The site on this target, an S1 motif domain from Actinomycetes, poses a mixed chemical problem. S1 domains are best known as an RNA-binding fold. Exposed nonpolar residues (V25, P26, F27, L30, L40, P42) need to be covered by something greasy, yet they lie among the basic residues K23, R66 and R68 and the acidic E59 and D61. A binder has to bury the first group without leaving the charges of the second unanswered.

Target sequence: MSTWDEFVAGHAVGDVVTARVEKVVPFGALLTVDAGFPGLLPGAGALEVGTHVPVRIAEFDADAQRMRFATA

Starting binder, a minibinder of 87 residues: KSEKYKKKFKKFSFKQIGILFKKAAEYIIENDEDLFYSEEELEEMLKKFEEYAKNKAKEGDEISDDELEDIVTFMDFIFGDVLDEIL

The two are predicted to dock like this:
Amino acid sequence: MSTWDEFVAGHAVGDVVTARVEKVVPFGALLTVDAGFPGLLPGAGALEVGTHVPVRIAEFDADAQRMRFATA
Amino acid sequence: KSEKYKKKFKKFSFKQIGILFKKAAEYIIENDEDLFYSEEELEEMLKKFEEYAKNKAKEGDEISDDELEDIVTFMDFIFGDVLDEIL
Repeated sequence: MSTWDEFVAGHAVGDVVTARVEKVVPFGALLTVDAGFPGLLPGAGALEVGTHVPVRIAEFDADAQRMRFATA
Repeated sequence: KSEKYKKKFKKFSFKQIGILFKKAAEYIIENDEDLFYSEEELEEMLKKFEEYAKNKAKEGDEISDDELEDIVTFMDFIFGDVLDEIL
């Protein structure tokens, strides 16, 4: 299991990673990467909870240990 | 932090939440705050939310407690402390 700092050091903004869909809301989806850190994909209307999907890392939020995702 | 927003959002309709979303986005843009999402991304989110709200009104469906919690989590993720400024 990686710490947040190890996870961030191994990635860059623009990277495509696989994340698991945890929740779907009308204007986006909450997902987690394998390391256990969450992110939000805005506008994701057609995803199924429990599936793994590719997402692009758009920004890291170190204060909350989470990410902003965009479509891959 | 999200628990105080849950109490406030329980009193709001889908339409009122959409108005709040728009106000929060406008506040960030006007005050040159660090915007986590682009203006275009925020507009798309609002559009999808408004379409959802229209469908819910047609179907007569209410916001479930679980759905409200998910919306609050999403709004807190996007806007954070800015919600305090507009609520």

In the starting model, binder F36 and Y37 sit in a loop over the target's E59-to-R68 side and its L40 and P42. Helix 3 supplies E41, which pairs with target R68, and M45, F49 and Y52, which cover P26, F27 and P42. Helix 4 supplies D70 against target K23, then I71, F74, F77 and I78 over the nonpolar middle. All structures and outcomes here are computed, not measured, and may be mistaken.

With F74A, the binder is predicted to bind the target about as tightly as before, so the starting design remains the incumbent. F74, on helix 4, covers target V25, F27, G28 and L40; A74 keeps only F27. Binder F21 and M75 pick up contact with F27, which may offset the lost bulk.

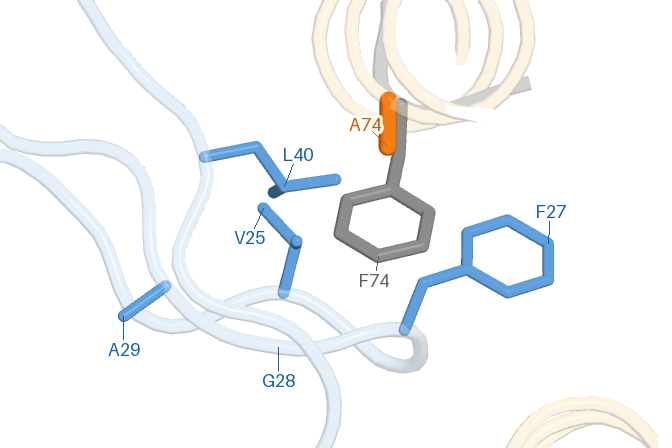
Close-up of F74A, with the old side chain in gray, the new one in orange and target residues V25, F27, G28, A29 and L40 in blue. The close-ups each come from a single predicted structure, whose polar contacts are dashed; the discussion ignores those that don't recur across predictions.

F36W: predicted binding holds steady versus the incumbent, which stays in place. The loop residue F36 packs on target E59, D61, M67 and R68, and its backbone hydrogen-bonds to R68. W36 stays large and aromatic and gains target F60, but M67 and the backbone hydrogen bond drop out. Those changes plausibly balance.

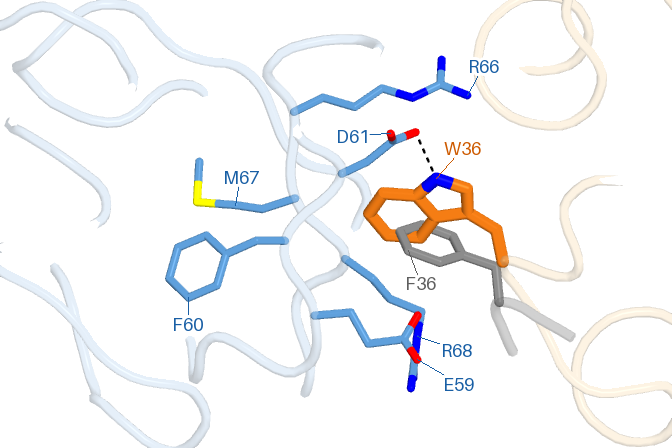
Close-up of F36W with target residues E59, F60, D61, R66, M67 and R68.

Think of K48L with I71P as a predicted downgrade to binding; neither edit is kept. K48, on helix 3, lies at the margin of target P26, F27 and G43, while I71, on helix 4, packs on F27. The model settles on no reliable placement for either new side chain. Proline fits poorly inside a helix, a likely contributor, but the pair leaves the blame unassigned.

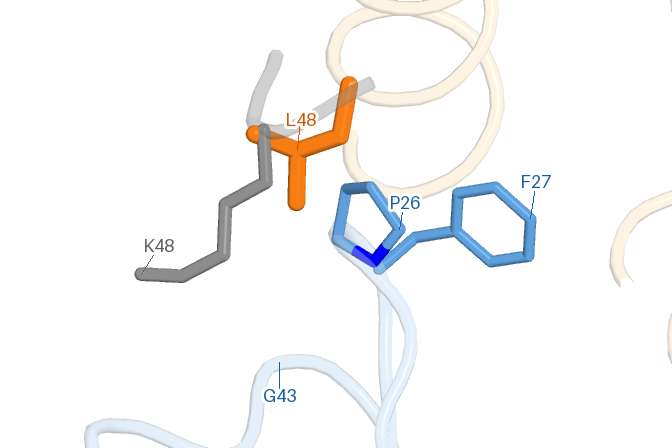
Close-up of K48L with target residues P26, F27 and G43.

With Y52Q, F74W and I78V together, the binder is predicted to bind less tightly, and the incumbent stands. Y52 packs on target P26, F74 on V25, F27, G28 and L40, and I78 on L40. None of the replacements has a dependable modelled position. Glutamine is more polar than tyrosine and valine smaller than isoleucine, so nonpolar cover may suffer, but the three effects cannot be separated.

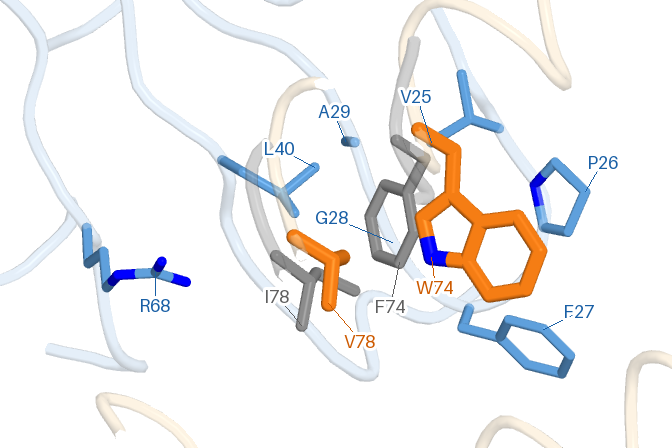
Close-up of F74W and I78V with target residues V25, P26, F27, G28, A29, L40 and R68.

E59K, D66K and F74A: predicted binding improves over the incumbent, and all three edits are carried forward. Binder residue 59, on helix 3, has no steady target contact before or after. K66, on helix 4, places a positive charge near target K23, which should not help by itself. A74 now packs on target V25, F27 and L30, and D70 settles against K23. F74A alone is roughly neutral, so the gain needs at least one lysine edit, and the contacts do not show why.

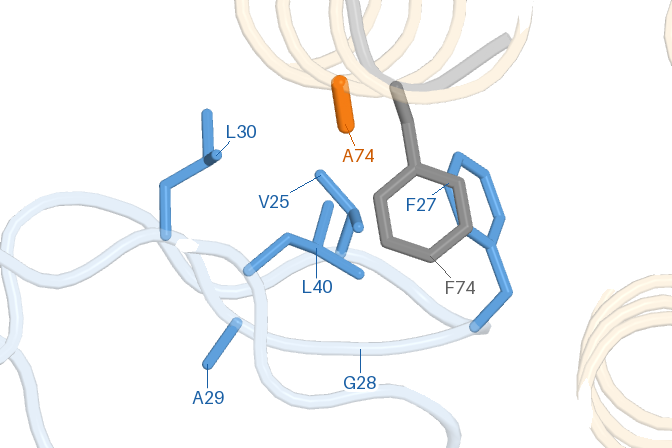
Close-up of F74A in the triple edit, with target residues V25, F27, G28, A29, L30 and L40.

Think of F49L, D70N and I78R as a predicted downgrade to binding; the new incumbent is unchanged. L49 still covers target F27 and adds P26. On helix 4, D70 packs on and pairs with K23, whereas N70 makes only marginal contact there. I78 packs on F27 and L40, whereas R78 grazes L40 and R66. Losing the negative charge opposite K23 is a plausible cost, as is putting arginine in a nonpolar spot near another arginine, but the round does not divide them.

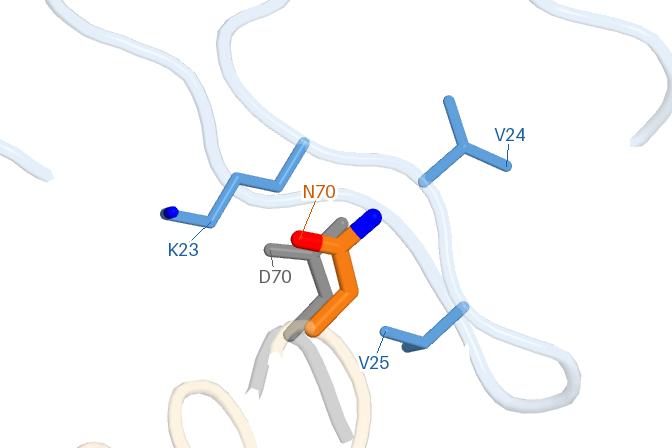
Close-up of D70N with target residues K23, V24 and V25.

With F21E, D70H and F77Y, the binder is predicted to bind far less tightly, and none of the three is kept. F21, on helix 2, packs on target F27. D70 pairs with K23. F77 fills a pocket of contacts with L30, P38, G39, L40 and R66, and its backbone hydrogen-bonds to R66. No replacement is confidently placed. Charge at 21 and a lost acid at 70 are both plausible harms; which edit dominates is unknown.

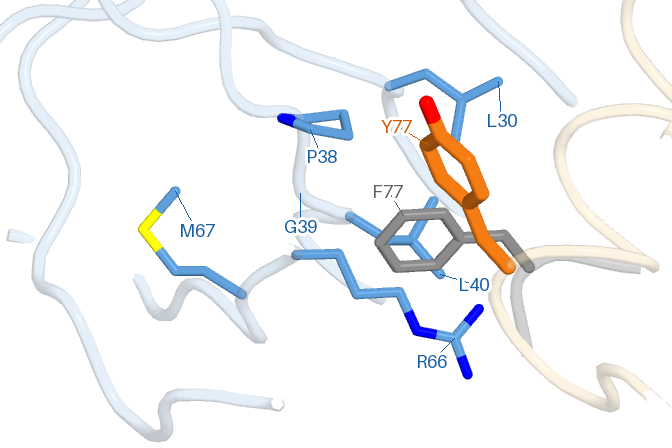
Close-up of F77Y with target residues L30, P38, G39, L40, R66 and M67.

F36L, K48Q and T73E: predicted binding holds steady versus the incumbent, which is retained. L36 keeps target E59, R68 and the backbone hydrogen bond, but gives up D61, R66 and M67. Q48 remains at the fringe of the F27 loop. On helix 4, T73 packs on K23 and L30; E73 does the same and adds a salt bridge to K23. That opposite charge may compensate for the smaller side chain at 36.

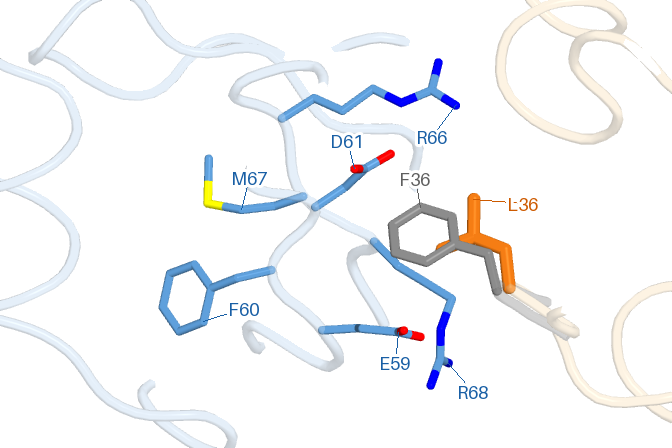
Close-up of F36L with target residues E59, F60, D61, R66, M67 and R68.

Think of K48D as a neutral edit for predicted binding; K48 stays in the incumbent. The lysine makes only slight contact with target P26, F27 and G43, while D48 packs on F27. Reversing the charge seems to matter little at this edge of the site.

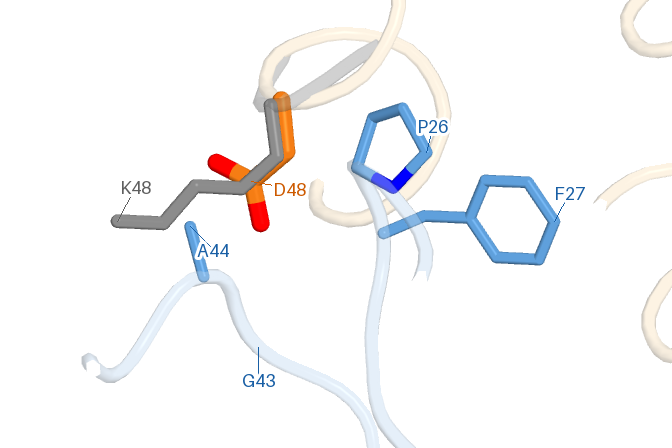
Close-up of K48D with target residues P26, F27, G43 and A44.

With Y37F and K48D, the binder is predicted to bind more tightly, and the pair becomes part of the incumbent. Loop residue 37 packs on target L40, P42 and R68 both as tyrosine and as phenylalanine. D48 packs on F27 and its side chain now hydrogen-bonds to the backbone of A44. Since K48D alone is neutral, Y37F appears to be needed for the gain, perhaps because a less polar ring suits L40 and P42.

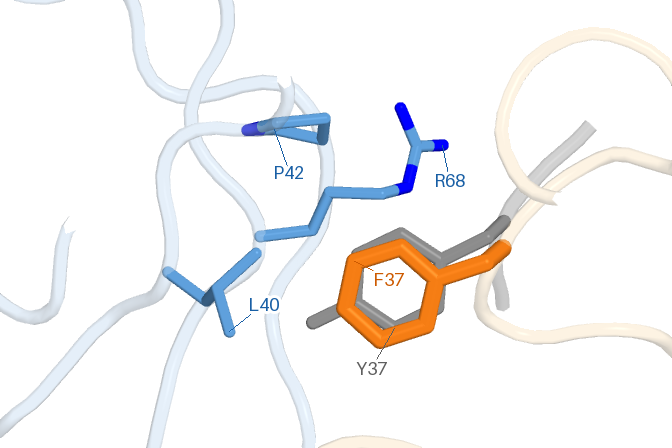
Close-up of Y37F with target residues L40, P42 and R68.

L20V: predicted binding improves over the incumbent, and V20 is carried forward. Residue 20 is on helix 2 and has no steady target contact in either form. The interface therefore does not explain the gain; an indirect effect within the binder is possible but not shown.

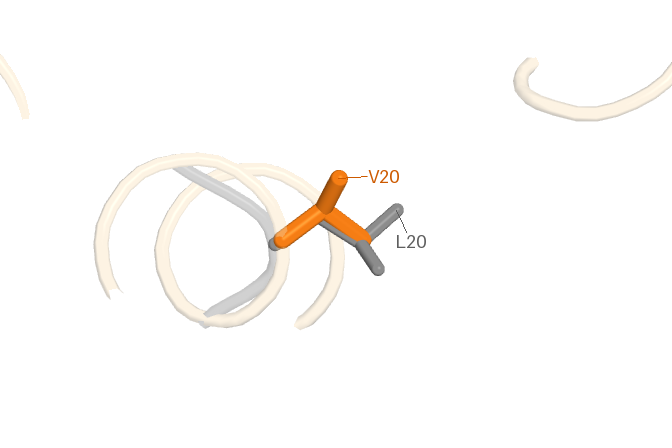
Close-up of L20V, where no target residue is close enough to be drawn.

Think of F36L, D70S and F77M as a steep predicted downgrade to binding; the incumbent stays. L36 again keeps target E59 and R68, and F36L sits in an earlier neutral trio. S70 still touches K23 but loses the salt bridge, although binder E69 forms one instead. M77 keeps most contacts of F77 but loses L40. Suspicion thus falls more on 70 and 77, without separating them.

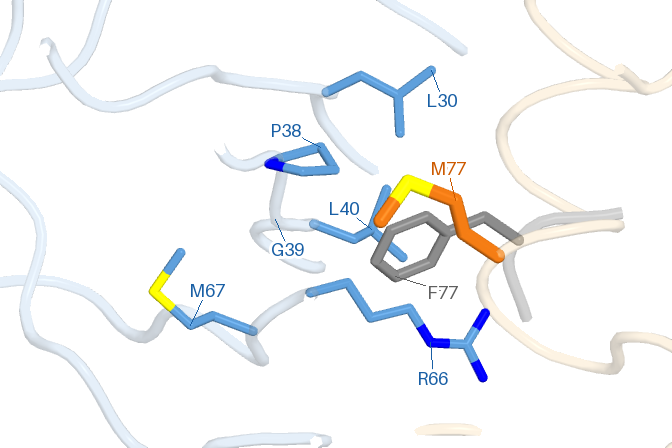
Close-up of F77M with target residues L30, P38, G39, L40, R66 and M67.

With S38T and T73E, the binder is predicted to bind about as tightly as the incumbent, which does not change. S38, in the loop, has no steady target contact, and T38 only brushes R68. E73 again packs on target K23 and L30 and forms the salt bridge. Here the added charge pairing brings no visible gain.

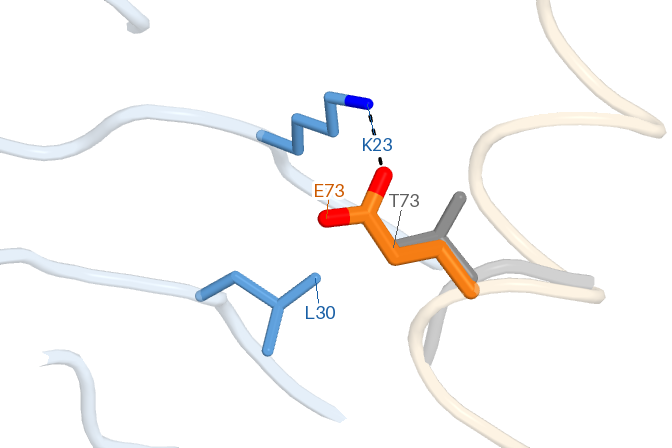
Close-up of T73E with target residues K23 and L30.

S38T: predicted binding holds steady versus the incumbent, and S38 is kept. Alone, T38 makes the same faint contact with target R68, while binder E41 also packs on P42. One extra methyl group at the rim appears to add little.

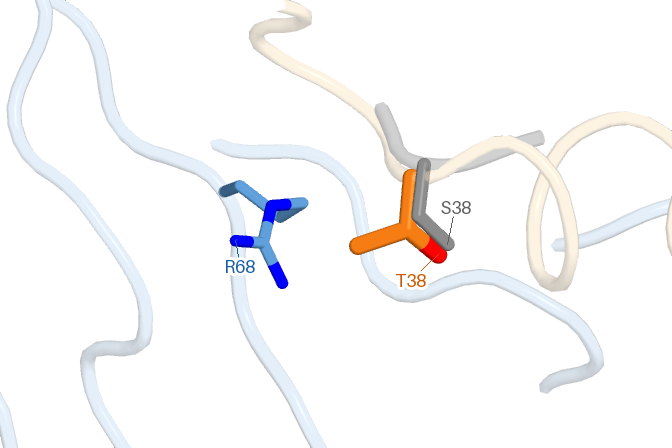
Close-up of S38T with target residue R68.

Think of F36H and D48G as a steep predicted downgrade to binding; both are dropped. H36 gains a hydrogen bond to target E59 but loses D61, R66 and M67. G48 has no side chain to pack on F27 or bond to the A44 backbone. Binder E41 also loses its salt bridge with R68. The smaller, more polar ring may cover less, but the glycine could matter equally.

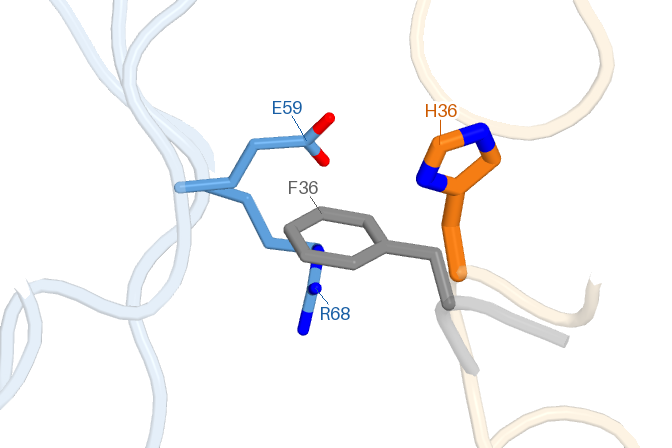
Close-up of F36H, with the old binder laid onto the new pose and target residues E59 and R68.

With A74P, the binder is predicted to bind far less tightly, and A74 stays. Both residues pack on target V25 and F27, so direct contact is not the issue. Proline cannot donate a backbone hydrogen bond and tends to disrupt a helix, a likely reason here. Nearby, D70 shifts off K23 and D48 off F27.

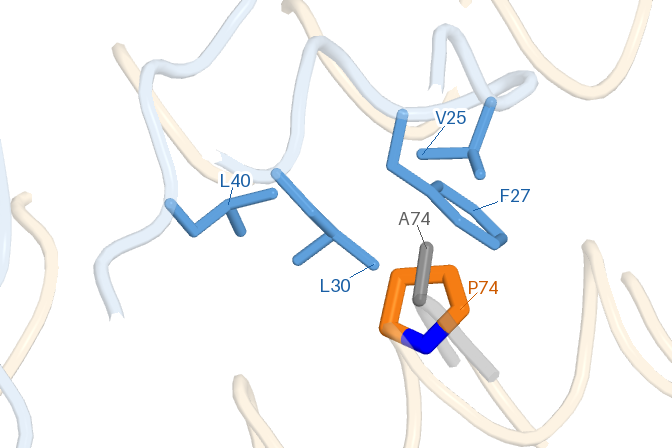
Close-up of A74P with target residues V25, F27, L30 and L40.

F21Y, T73Q and F77L: predicted binding deteriorates sharply versus the incumbent, which is unchanged. Y21 loses its steady contact with target F27. Q73 keeps K23 but not L30. L77 holds G39, L40 and R66, including the backbone hydrogen bond, yet loses L30 and P38. Reduced nonpolar cover is a reasonable inference, though no single edit can be blamed.

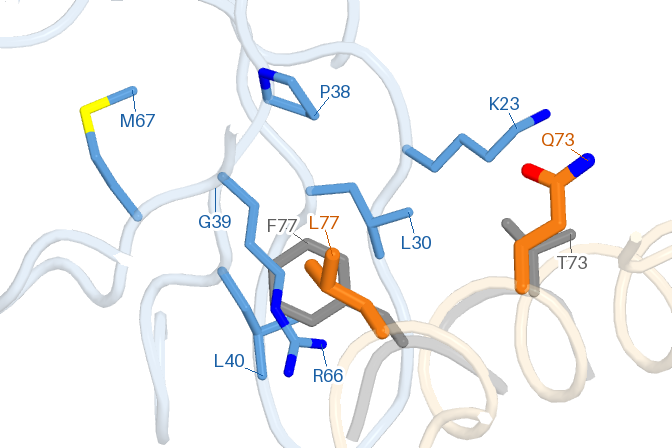
Close-up of F77L and T73Q with target residues K23, L30, P38, G39, L40, R66 and M67.

Think of F36Y and F77M as a steep predicted downgrade to binding; neither is adopted. Y36 keeps every contact of F36 and adds side-chain hydrogen bonds to the backbones of target M67 and R68. M77 again loses L40. The contacts at 36 give no reason for the drop, so the lost aromatic ring at 77 is the likelier cause, though not a proven one.

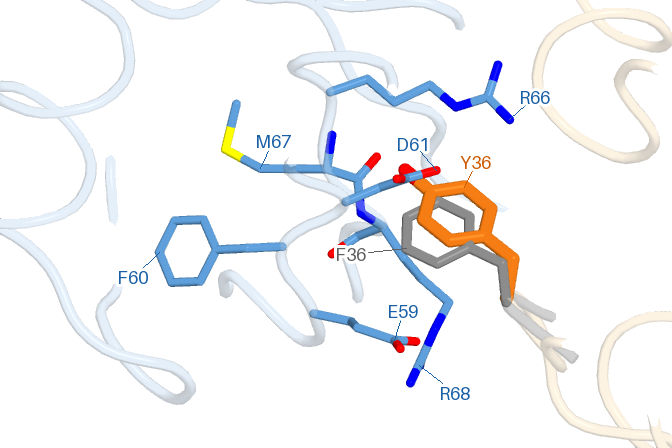
Close-up of F36Y with target residues E59, F60, D61, R66, M67 and R68.

With Y52F, I63G and T73E, the binder is predicted to bind more tightly, and all three edits enter the incumbent. F52, on helix 3, packs on target P26 just as Y52 does. Residue 63, in a loop, has no steady target contact in either form. E73 packs on K23 and L30 and adds its salt bridge. Opposite charge makes T73E an appealing explanation, but it is neutral in two earlier combinations, so the credit stays shared.

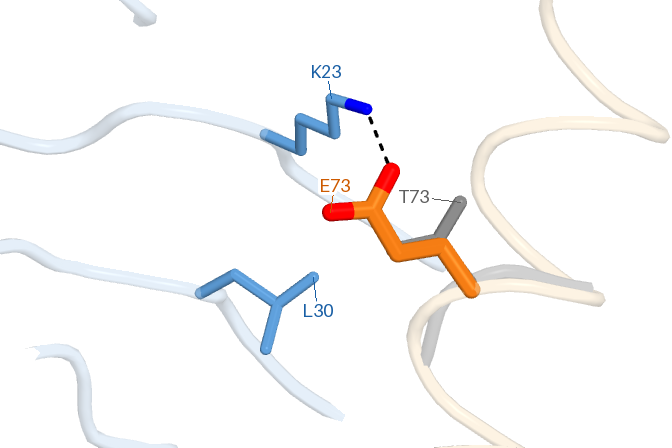
Close-up of T73E with target residues K23 and L30.

This last incumbent is the overall best, predicted to bind far better than the starting design. It carries L20V, Y37F, K48D, Y52F, E59K, I63G, D66K, T73E and F74A.

Final binder: KSEKYKKKFKKFSFKQIGIVFKKAAEYIIENDEDLFFSEEELEEMLKDFEEFAKNKAKKGDEGSDKELEDIVEAMDFIFGDVLDEIL

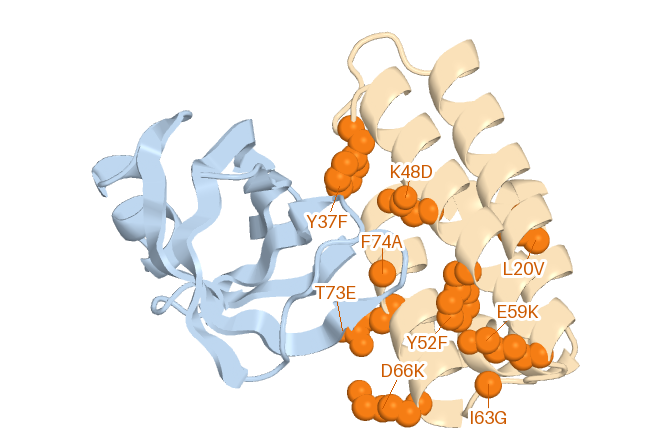
The whole final complex, with the target in pale blue, the binder in pale orange and the side chains that differ from the start as orange spheres.

The predictions favor a nonpolar core edged with acids. At 77, they favor keeping phenylalanine over target L30, P38, G39, L40 and R66: tyrosine, methionine and leucine all appear in sharply losing sets, though never alone. F21, F49 and I78 cover target F27, and their replacements fare poorly only in company, so the case for them is softer. Position 37 favors phenylalanine against L40 and P42. Position 36 wants nonpolar bulk beside E59 and R68; tryptophan is tolerated, and so is leucine in one combination.

Near target K23, an acid at 70 looks valuable, since asparagine, histidine and serine each occur in losing sets, and glutamate at 73 is at least tolerated. E41 answers R68 in the same way. Position 74 accepts a small alanine, while proline there is the clearest single edit to avoid. Position 48 tolerates aspartate but has little proven effect. The gains involving residues 20, 59, 63 and 66 come without an interface explanation, and are best treated as features of this design rather than rules for the target.